Engineer: The target is the small subunit of anthranilate 1,2-dioxygenase from Alphaproteobacteria: MSRETKPSLDVGLKDVTGALQRATSPAVRDARYAVEAFNAIYCAVLDDGDLEDWPEFFTEDGFYNIVSRENYDHGLPVGLVYCEGKNMMKDRAMAIAKTSMFGPRYLRHFMTNTRILGIDDTGTIRSETNFILIEVLAELPEGRLHMAGRMQDIFETQGNGSLLLKSRIAIYDTLLVHNALVLPV

The starting design is a 93-residue minibinder: GSFSGDLIVDLDEEEPPSPTIEDLKIISELAIKVIRVSSSGIEEDDDIAIFTFSIKKKGKQVLQDEIIIVTNKPKQRKSFEDFVEKVEEIVNN

Folding the sequences together gives this model.
């Protein structure tokens, strides 16, 4: 079995006039609405729901990676969390649940500024969305920026019309404290 | 025995020359191989360890990954141990 090559999504920034025109089409509008609705539910589950539901946002062969901007730019595929297929995502969720190493904390994910970069004939949607994760540790009274970056996403439209992630690559711009288990973003 | 918790394997590069981008690509491919061996379905009664692997250059992280090992499966432990040895060879060569 060969691993699928991950596409680059930076083409839209090289043609501003084209990107502005594409943003006005009804197809892009509908796709943006669906992607934003998906992301709102995704954030709610990660913030306030059960982490064991996180893998259900992905197709069976979905891909998930959290990688630094510098490593992404150098073509280094491995990052803080690397999952090939839904089973690896289930393993990650189970591992986090089994470890009691995290102190009590609140998380708040924000995903915004969604751009639709392409929609193909099969209903596959490519998007890029900015994200911020705020973390409040029980022993530190103010919240703080934990991570900020962008999501490069490939969505597949299911038979019932809903979206699932074929790929989510979270490319972060912030430096992380390397001694912490990273929750999904 | 059971082995659980968050363990950090910190590969500091100060003494030998810093790894090249090509070396980091090789290490990344090795890490993916370990992750694939380690991804065998974790169950509630499994003994696990989580290793944070990182390489730093002048205090800046240049590569970091969190690898989950089911410690009561010797093949997974061996695969991770072999990975660490190969990384040390690359960064110290």
């Amino acid at each position: 079995m060969s691993r699928e090559t991950k596409p680059s999504l930076d083409v839209g920034l090289k043609d501003v006039t084209g990107a502005l025109q594409r943003a006005t089409s009804p197809a892009v509008r509908d796709a943006r609405y669906a992607v934003e609705a998906f992301n709102a539910i995704y954030c709610a589950v990660l913030d306030d729901g059960d982490l064991e539901d996180w893998p259900e946002f992905f197709t069976e062969d979905g891909f998930y990676n959290i990688v630094s901007r510098e490593n992404y730019d150098h073509g280094l595929p491995v990052g803080l969390v690397y999952c090939e297929g839904k089973n690896m995502m289930k393993d990650r969720a189970m591992a986090i649940a089994k470890t009691s190493m995290f102190g009590p904390r609140y998380l708040r994910h924000f995903m915004t500024n969604t751009r639709i970069l392409g929609i193909d004939d099969t209903g596959t949607i490519r998007s890029e969305t900015n994200f911020i994760l705020i973390e409040v540790l029980a022993e530190l009274p103010e919240g703080r920026l934990h991570m900020a970056g962008r999501m490069q996403d490939i969505f597949e439209t299911q038979g019932n019309g809903s979206l699932l992630l074929k790929s989510r690559i979270a490319i972060y711009d912030t430096l992380l404290v390397h001694n912490a288990l990273v929750l999904p973003v | 025995g059971s082995f659980s918790g968050d363990l950090i394997v910190d590969l500091d590069e100060e003494e030998p020359p810093s790894p090249t981008i090509e070396d980091l690509k090789i290490i990344s491919e090795l890490a993916i191989k370990v992750i694939r061996v380690s991804s065998s379905g974790i169950e509630e009664d499994d003994d696990i360890a989580i290793f944070t692997f990182s390489i730093k250059k002048k205090g800046k992280q240049v590569l970091q990954d969190e690898i989950i090992i089911v410690t009561n499966k010797p093949k997974q432990r061996k695969s991770f141990e072999d990975f660490v040895e190969k990384v040390e060879e690359i960064v110290n060569n």

Where do they meet?

Analyst: The binder's first helix lies across target H74, L76, P77, V78 and Y82. The following loop runs along the target helix bearing M88, D91, M94 and K98, and the binder's third strand hydrogen-bonds to the backbone of target L80. All structures and outcomes here are computed predictions about the interface, not measurements. Each candidate is compared with the template, the best design so far.

Engineer: Binder I35, in the first helix, rests against target Y82 and M88. Does I35H leave binding better or worse?

Analyst: Better, by prediction, so it enters the template. Histidine touches the same two residues. Its flat ring may suit the tyrosine, though the contacts alone don't explain the gain.

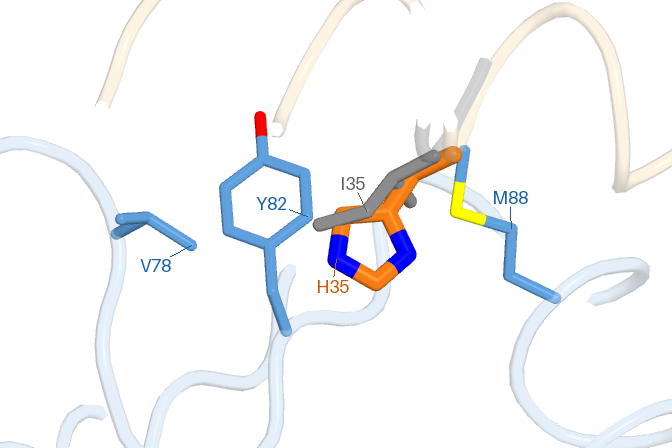
I35H, with the old side chain gray, the new one orange, and target V78, Y82 and M88 blue. In every panel, a dashed line is a polar contact in that particular model; the text counts only contacts that most of the models share.

Engineer: S39, in the binder's loop, also touches target M88. Your verdict on S39K: tighter, looser or the same?

Analyst: Looser in the model. Lysine still meets M88, but binder S2 loses a hydrogen bond to the target's K98 backbone. The longer side chain may shift how the binder sits.

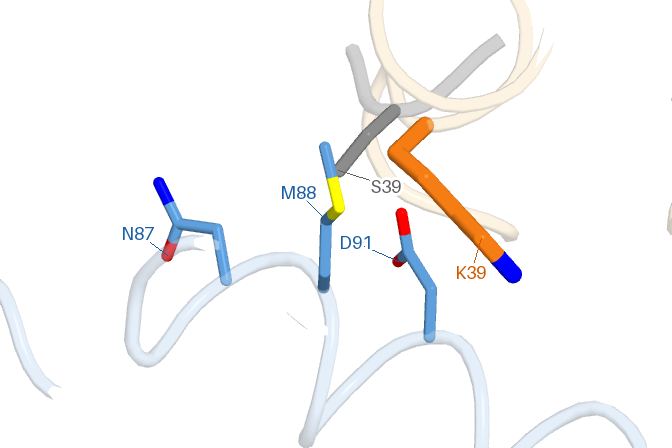
S39K beside target N87, M88 and D91.

Engineer: Binder I32 sits against target P77, V78 and Y82. Does I32L hurt binding?

Analyst: Yes, predicted binding suffers badly. Leucine keeps V78 and Y82 but loses P77, and binder S28 comes off V78. Since the two side chains are equal in size, shape is the likely cause.

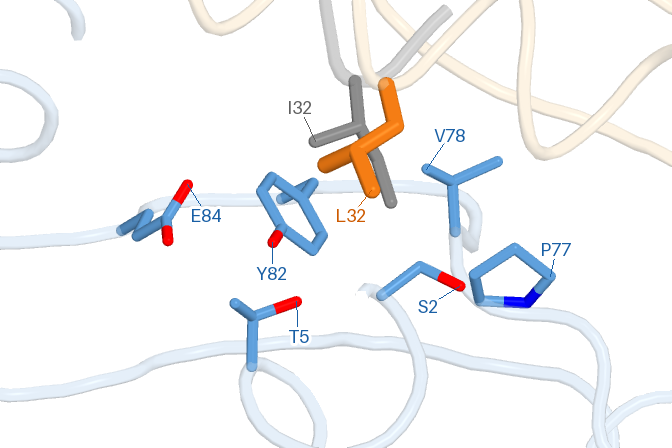
I32L among target residues including P77, V78 and Y82.

Engineer: Rate I32V, at that same three-residue patch: helps, hurts or neutral?

Analyst: It is predicted to hurt. Valine holds target P77 and Y82 but loses V78. Binder S28 also leaves V78, although binder A31 picks it up. Isoleucine probably spans the patch because it combines valine's early branch with leucine's length.

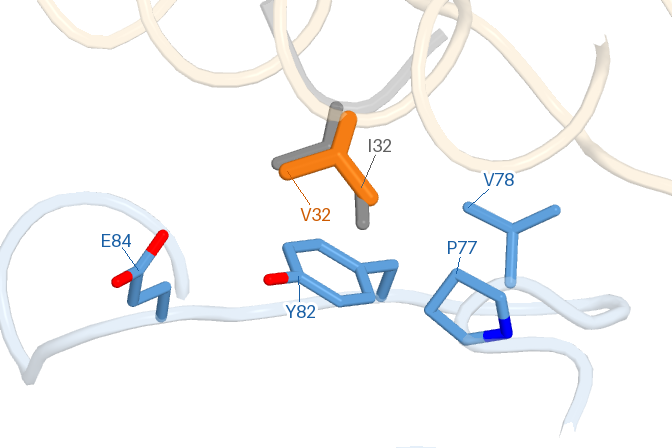
I32V with target P77, V78, Y82 and E84.

Engineer: K25, on the binder's helix, lies against target L76. Is K25T better or worse than the template?

Analyst: Worse, as modelled. Threonine only grazes L76. Lysine's long hydrocarbon stem presumably supplies a nonpolar contact that a short side chain cannot match.

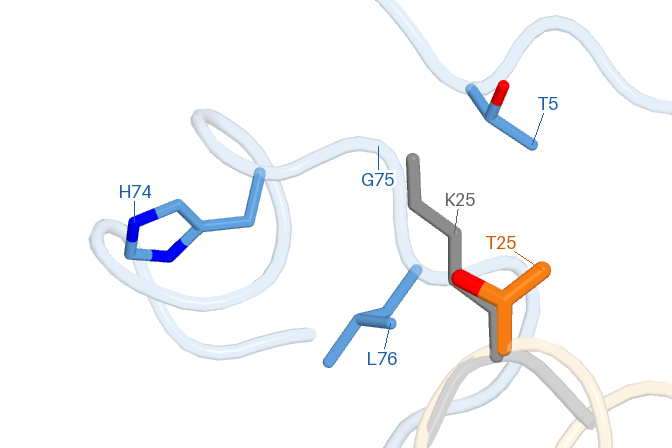
K25T near target H74, G75 and L76.

Engineer: E66, on the binder's third strand, has backbone hydrogen bonds with target L80 and R92. It also forms a salt bridge with R92, touches L181 and V182, and bonds to V182's backbone. Is E66K tighter, looser or the same?

Analyst: Far looser, by prediction. Lysine keeps the backbone bond to R92, still touches L181 and V182, and bonds to target N179's backbone. But the salt bridge and the L80 and V182 bonds disappear, as does binder G41's bond to target D91. A positive charge beside arginine plausibly unsettles the strand.

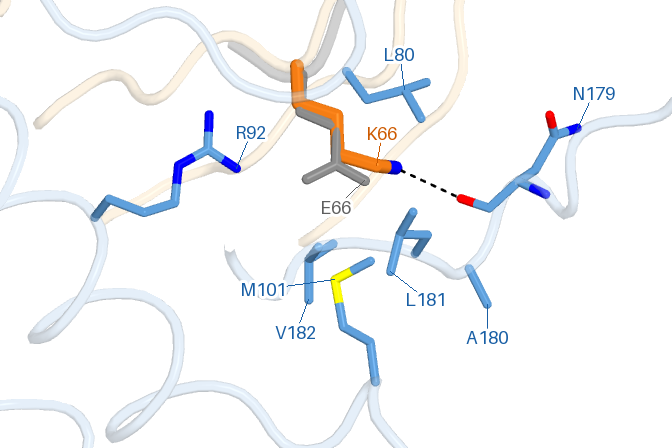
E66K with target L80, R92, N179, L181 and V182.

Engineer: R36, on the binder's helix, forms a salt bridge with target E84. Does R36V hurt?

Analyst: Yes, it is expected to hurt severely. The binder can no longer be placed reliably, so its new contacts are unknown. Valine has neither the charge nor the reach to pair with E84, which may be why.

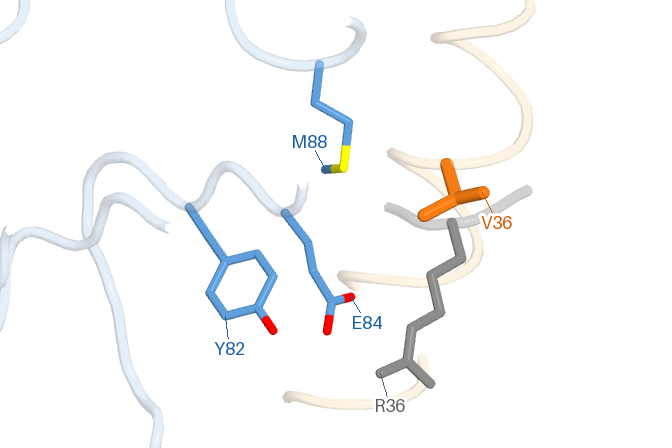
R36V near target Y82, E84 and M88.

Engineer: I68, on the binder's third strand, leans on target R92 and A95. Does I68E help, hurt or make no difference?

Analyst: It hurts greatly in the prediction, which yields no dependable arrangement of the pair. Glutamate might seem a natural partner for arginine, but this spot probably needs nonpolar packing against the alanine and the arginine's stem.

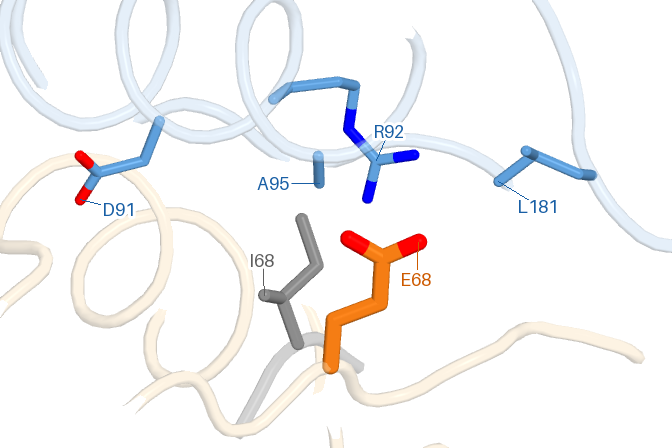
I68E laid onto the template's pose, with target D91, R92, A95 and L181.

Engineer: The template's H35 contacts target Y82 and M88. Tell me whether H35N is better or worse.

Analyst: Much worse, as computed. Asparagine loses Y82 and scarcely reaches M88. Binder K25 also leaves target L76, and binder E66 loses its backbone bond to target R92. Asparagine seems too small and polar to pack as histidine or isoleucine does.

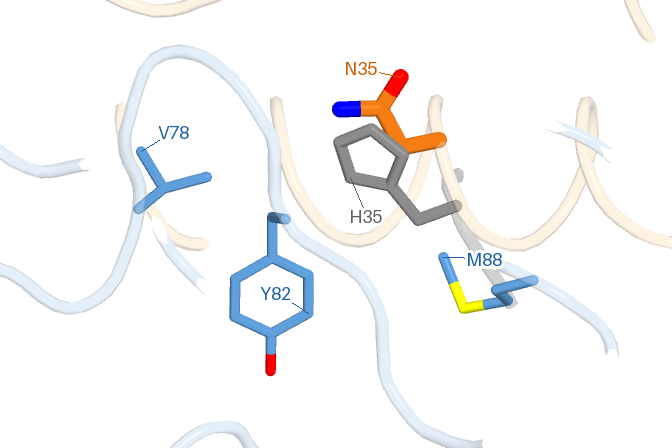
H35N with target V78, Y82 and M88.

Engineer: And H35K, replacing that same ring against target Y82 and M88: tighter, looser or the same?

Analyst: Far looser in the model. Lysine touches Y82 but not M88, and binder E66 loses its backbone bonds with target L80 and R92. A flexible, charged chain apparently cannot stand in for compact bulk.

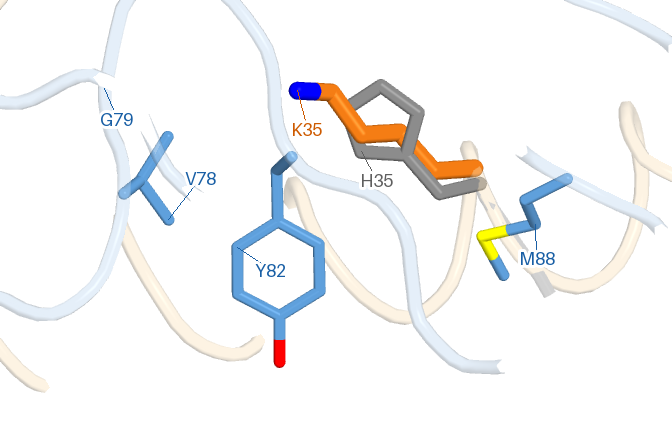
H35K with target V78, G79, Y82 and M88.

Engineer: E29, on the template's helix, touches target P77. Does E29D hurt binding?

Analyst: Yes, predicted binding weakens. Aspartate keeps the charge but hardly reaches P77, suggesting that glutamate's extra carbon is what counts.

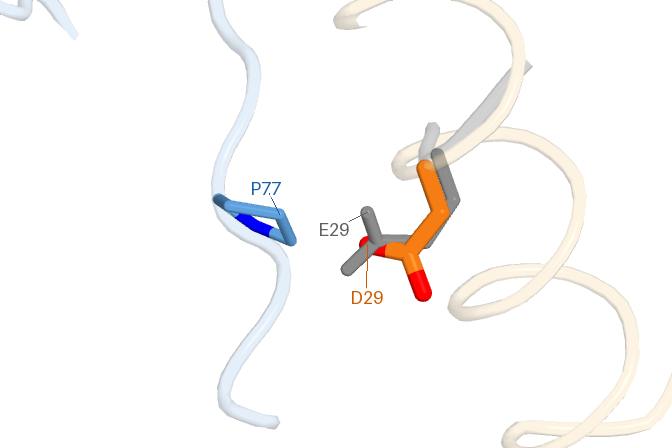
E29D beside target P77.

Engineer: D46, in the binder's loop, hydrogen-bonds through its backbone to target K98. How do you rate D46I?

Analyst: It is predicted to hurt badly, with no trustworthy placement of the binder. A backbone contact doesn't explain that directly. Perhaps aspartate supports a loop shape that branched, nonpolar isoleucine disfavors.

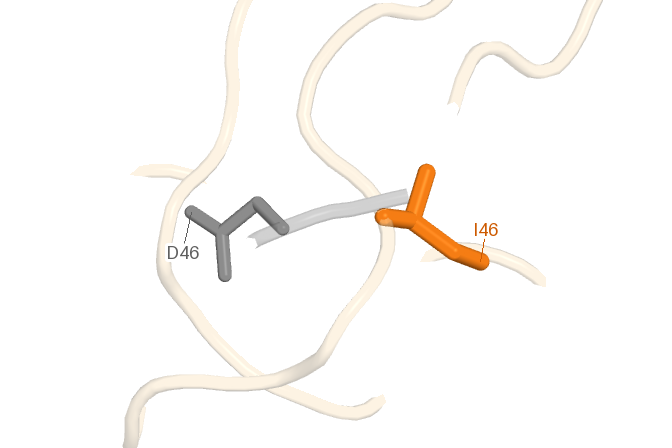
D46I laid onto the template's pose, with no target residue near enough to draw.

Engineer: Binder I42, in that loop, nestles against target D91 and M94, and its backbone bonds to D91. Is I42K better or worse?

Analyst: Far worse, by prediction, and the binding geometry becomes uncertain. Lysine could in principle pair with D91, but losing the hydrophobic fit against M94 likely costs more.

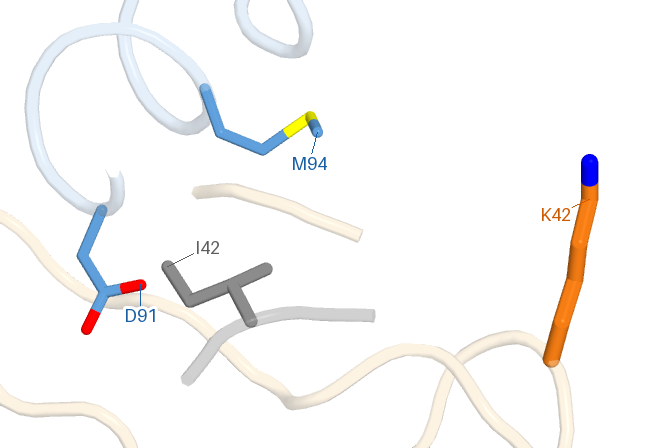
I42K laid onto the template's pose, beside target D91 and M94.

Engineer: Back to binder E66, with its salt bridge to target R92 and contacts with L80, L181 and V182. What is the verdict on E66Q?

Analyst: Tighter, as modelled, and the substitution joins I35H in the template. The salt bridge goes, but the backbone bonds with L80 and R92 stay. Glutamine touches L181 and bonds to the backbones of target A180 and V182. Its neutral amide both donates and accepts hydrogen bonds, which may suit this site better than either charge.

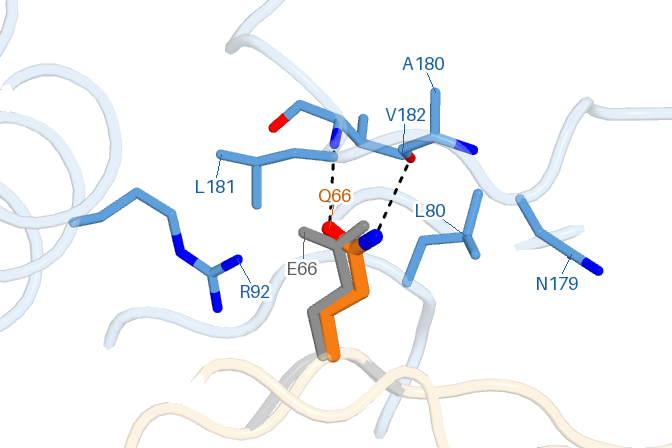
E66Q with target L80, R92, A180, L181 and V182.

Engineer: Next door, binder D65 rests on target V78. Does D65T hurt?

Analyst: No, it is predicted to help, and it is carried forward. Threonine trades that contact for a hydrogen bond to target G79's backbone. Binder A31 now meets target V78, and binder R36 packs against target E84, while binder S2 and E29 lose target K98 and P77 respectively. The new bond and threonine's preference for strands probably contribute.

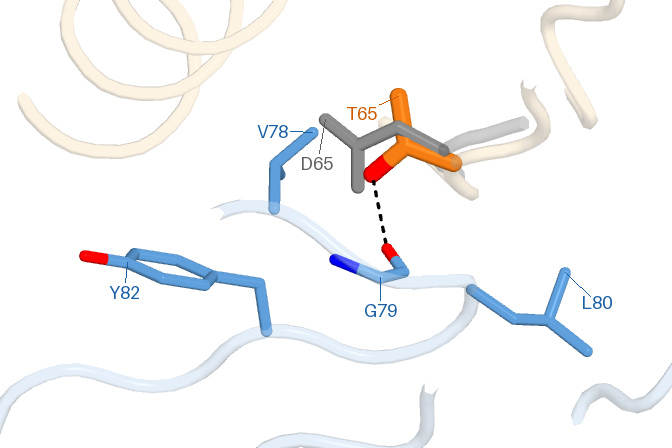
D65T with target V78, G79, L80 and Y82.

Engineer: V70, further along that binder strand, has no consistent contact with the target. Rate V70I: helps, hurts or neutral?

Analyst: About neutral in the model, so the template keeps valine. Isoleucine finds no steady partner either. Binder S39 leaves target M88, and binder G41 and I42 lose their bonds to target D91. The contacts don't explain why those losses cost so little.

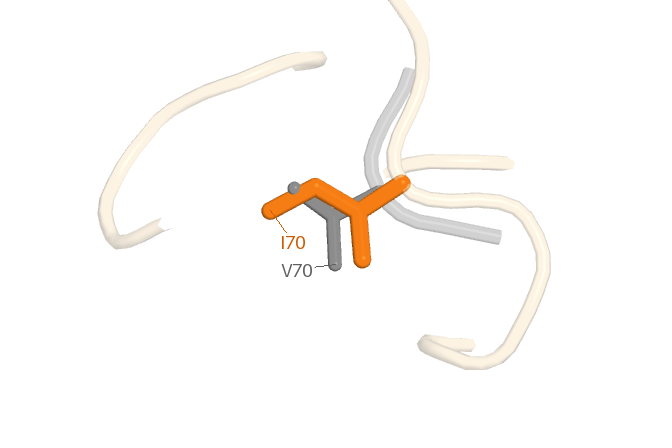
V70I, with no target residue close enough to show.

Engineer: S4, on the binder's first strand, also lacks a steady target contact. Does S4F leave binding better or worse?

Analyst: Neither; predicted binding looks about equal, and serine stays. Phenylalanine reaches target M101, A180 and L181, and binder Q66 regains contacts with A180 and L181 that the current template lacks. But binder I50 comes off target T99, so gains and losses may cancel.

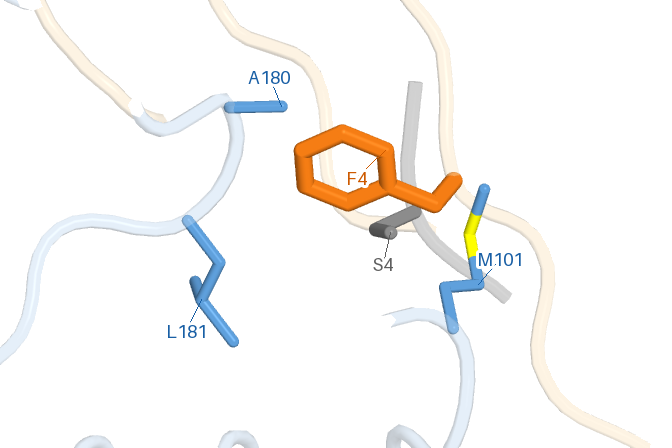
S4F beside target M101, A180 and L181.

Engineer: Which design is best overall?

Analyst: I35H+D65T+E66Q, which has a confidently modelled interface and is predicted to bind far better than the start: GSFSGDLIVDLDEEEPPSPTIEDLKIISELAIKVHRVSSSGIEEDDDIAIFTFSIKKKGKQVLQTQIIIVTNKPKQRKSFEDFVEKVEEIVNN

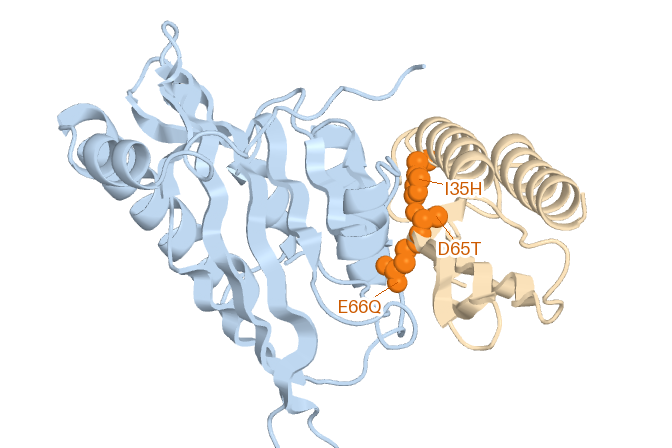
The final complex, with the target pale blue, the binder pale orange and the substituted side chains as orange spheres.

Engineer: What does this target want from a binder?

Analyst: Along the binder's helix, the predictions favor precise shape and reach: isoleucine at 32 across target P77, V78 and Y82, histidine at 35 against Y82, arginine at 36 for target E84, and long side chains at 25 and 29.

Facing the target's helix, they favor nonpolar isoleucine at binder positions 42 and 68, with serine at 39 and aspartate at 46 retained in the loop. Where the third strand meets target backbone, they favor neutral hydrogen-bonding residues: threonine at 65 and glutamine at 66.

They disfavor lysine at binder positions 35, 39, 42 and 66, glutamate at 68, isoleucine at 46, and shortening or reshaping the helix's favored side chains. Extra bulk at 4 or 70 brings no predicted gain, even where it adds contacts.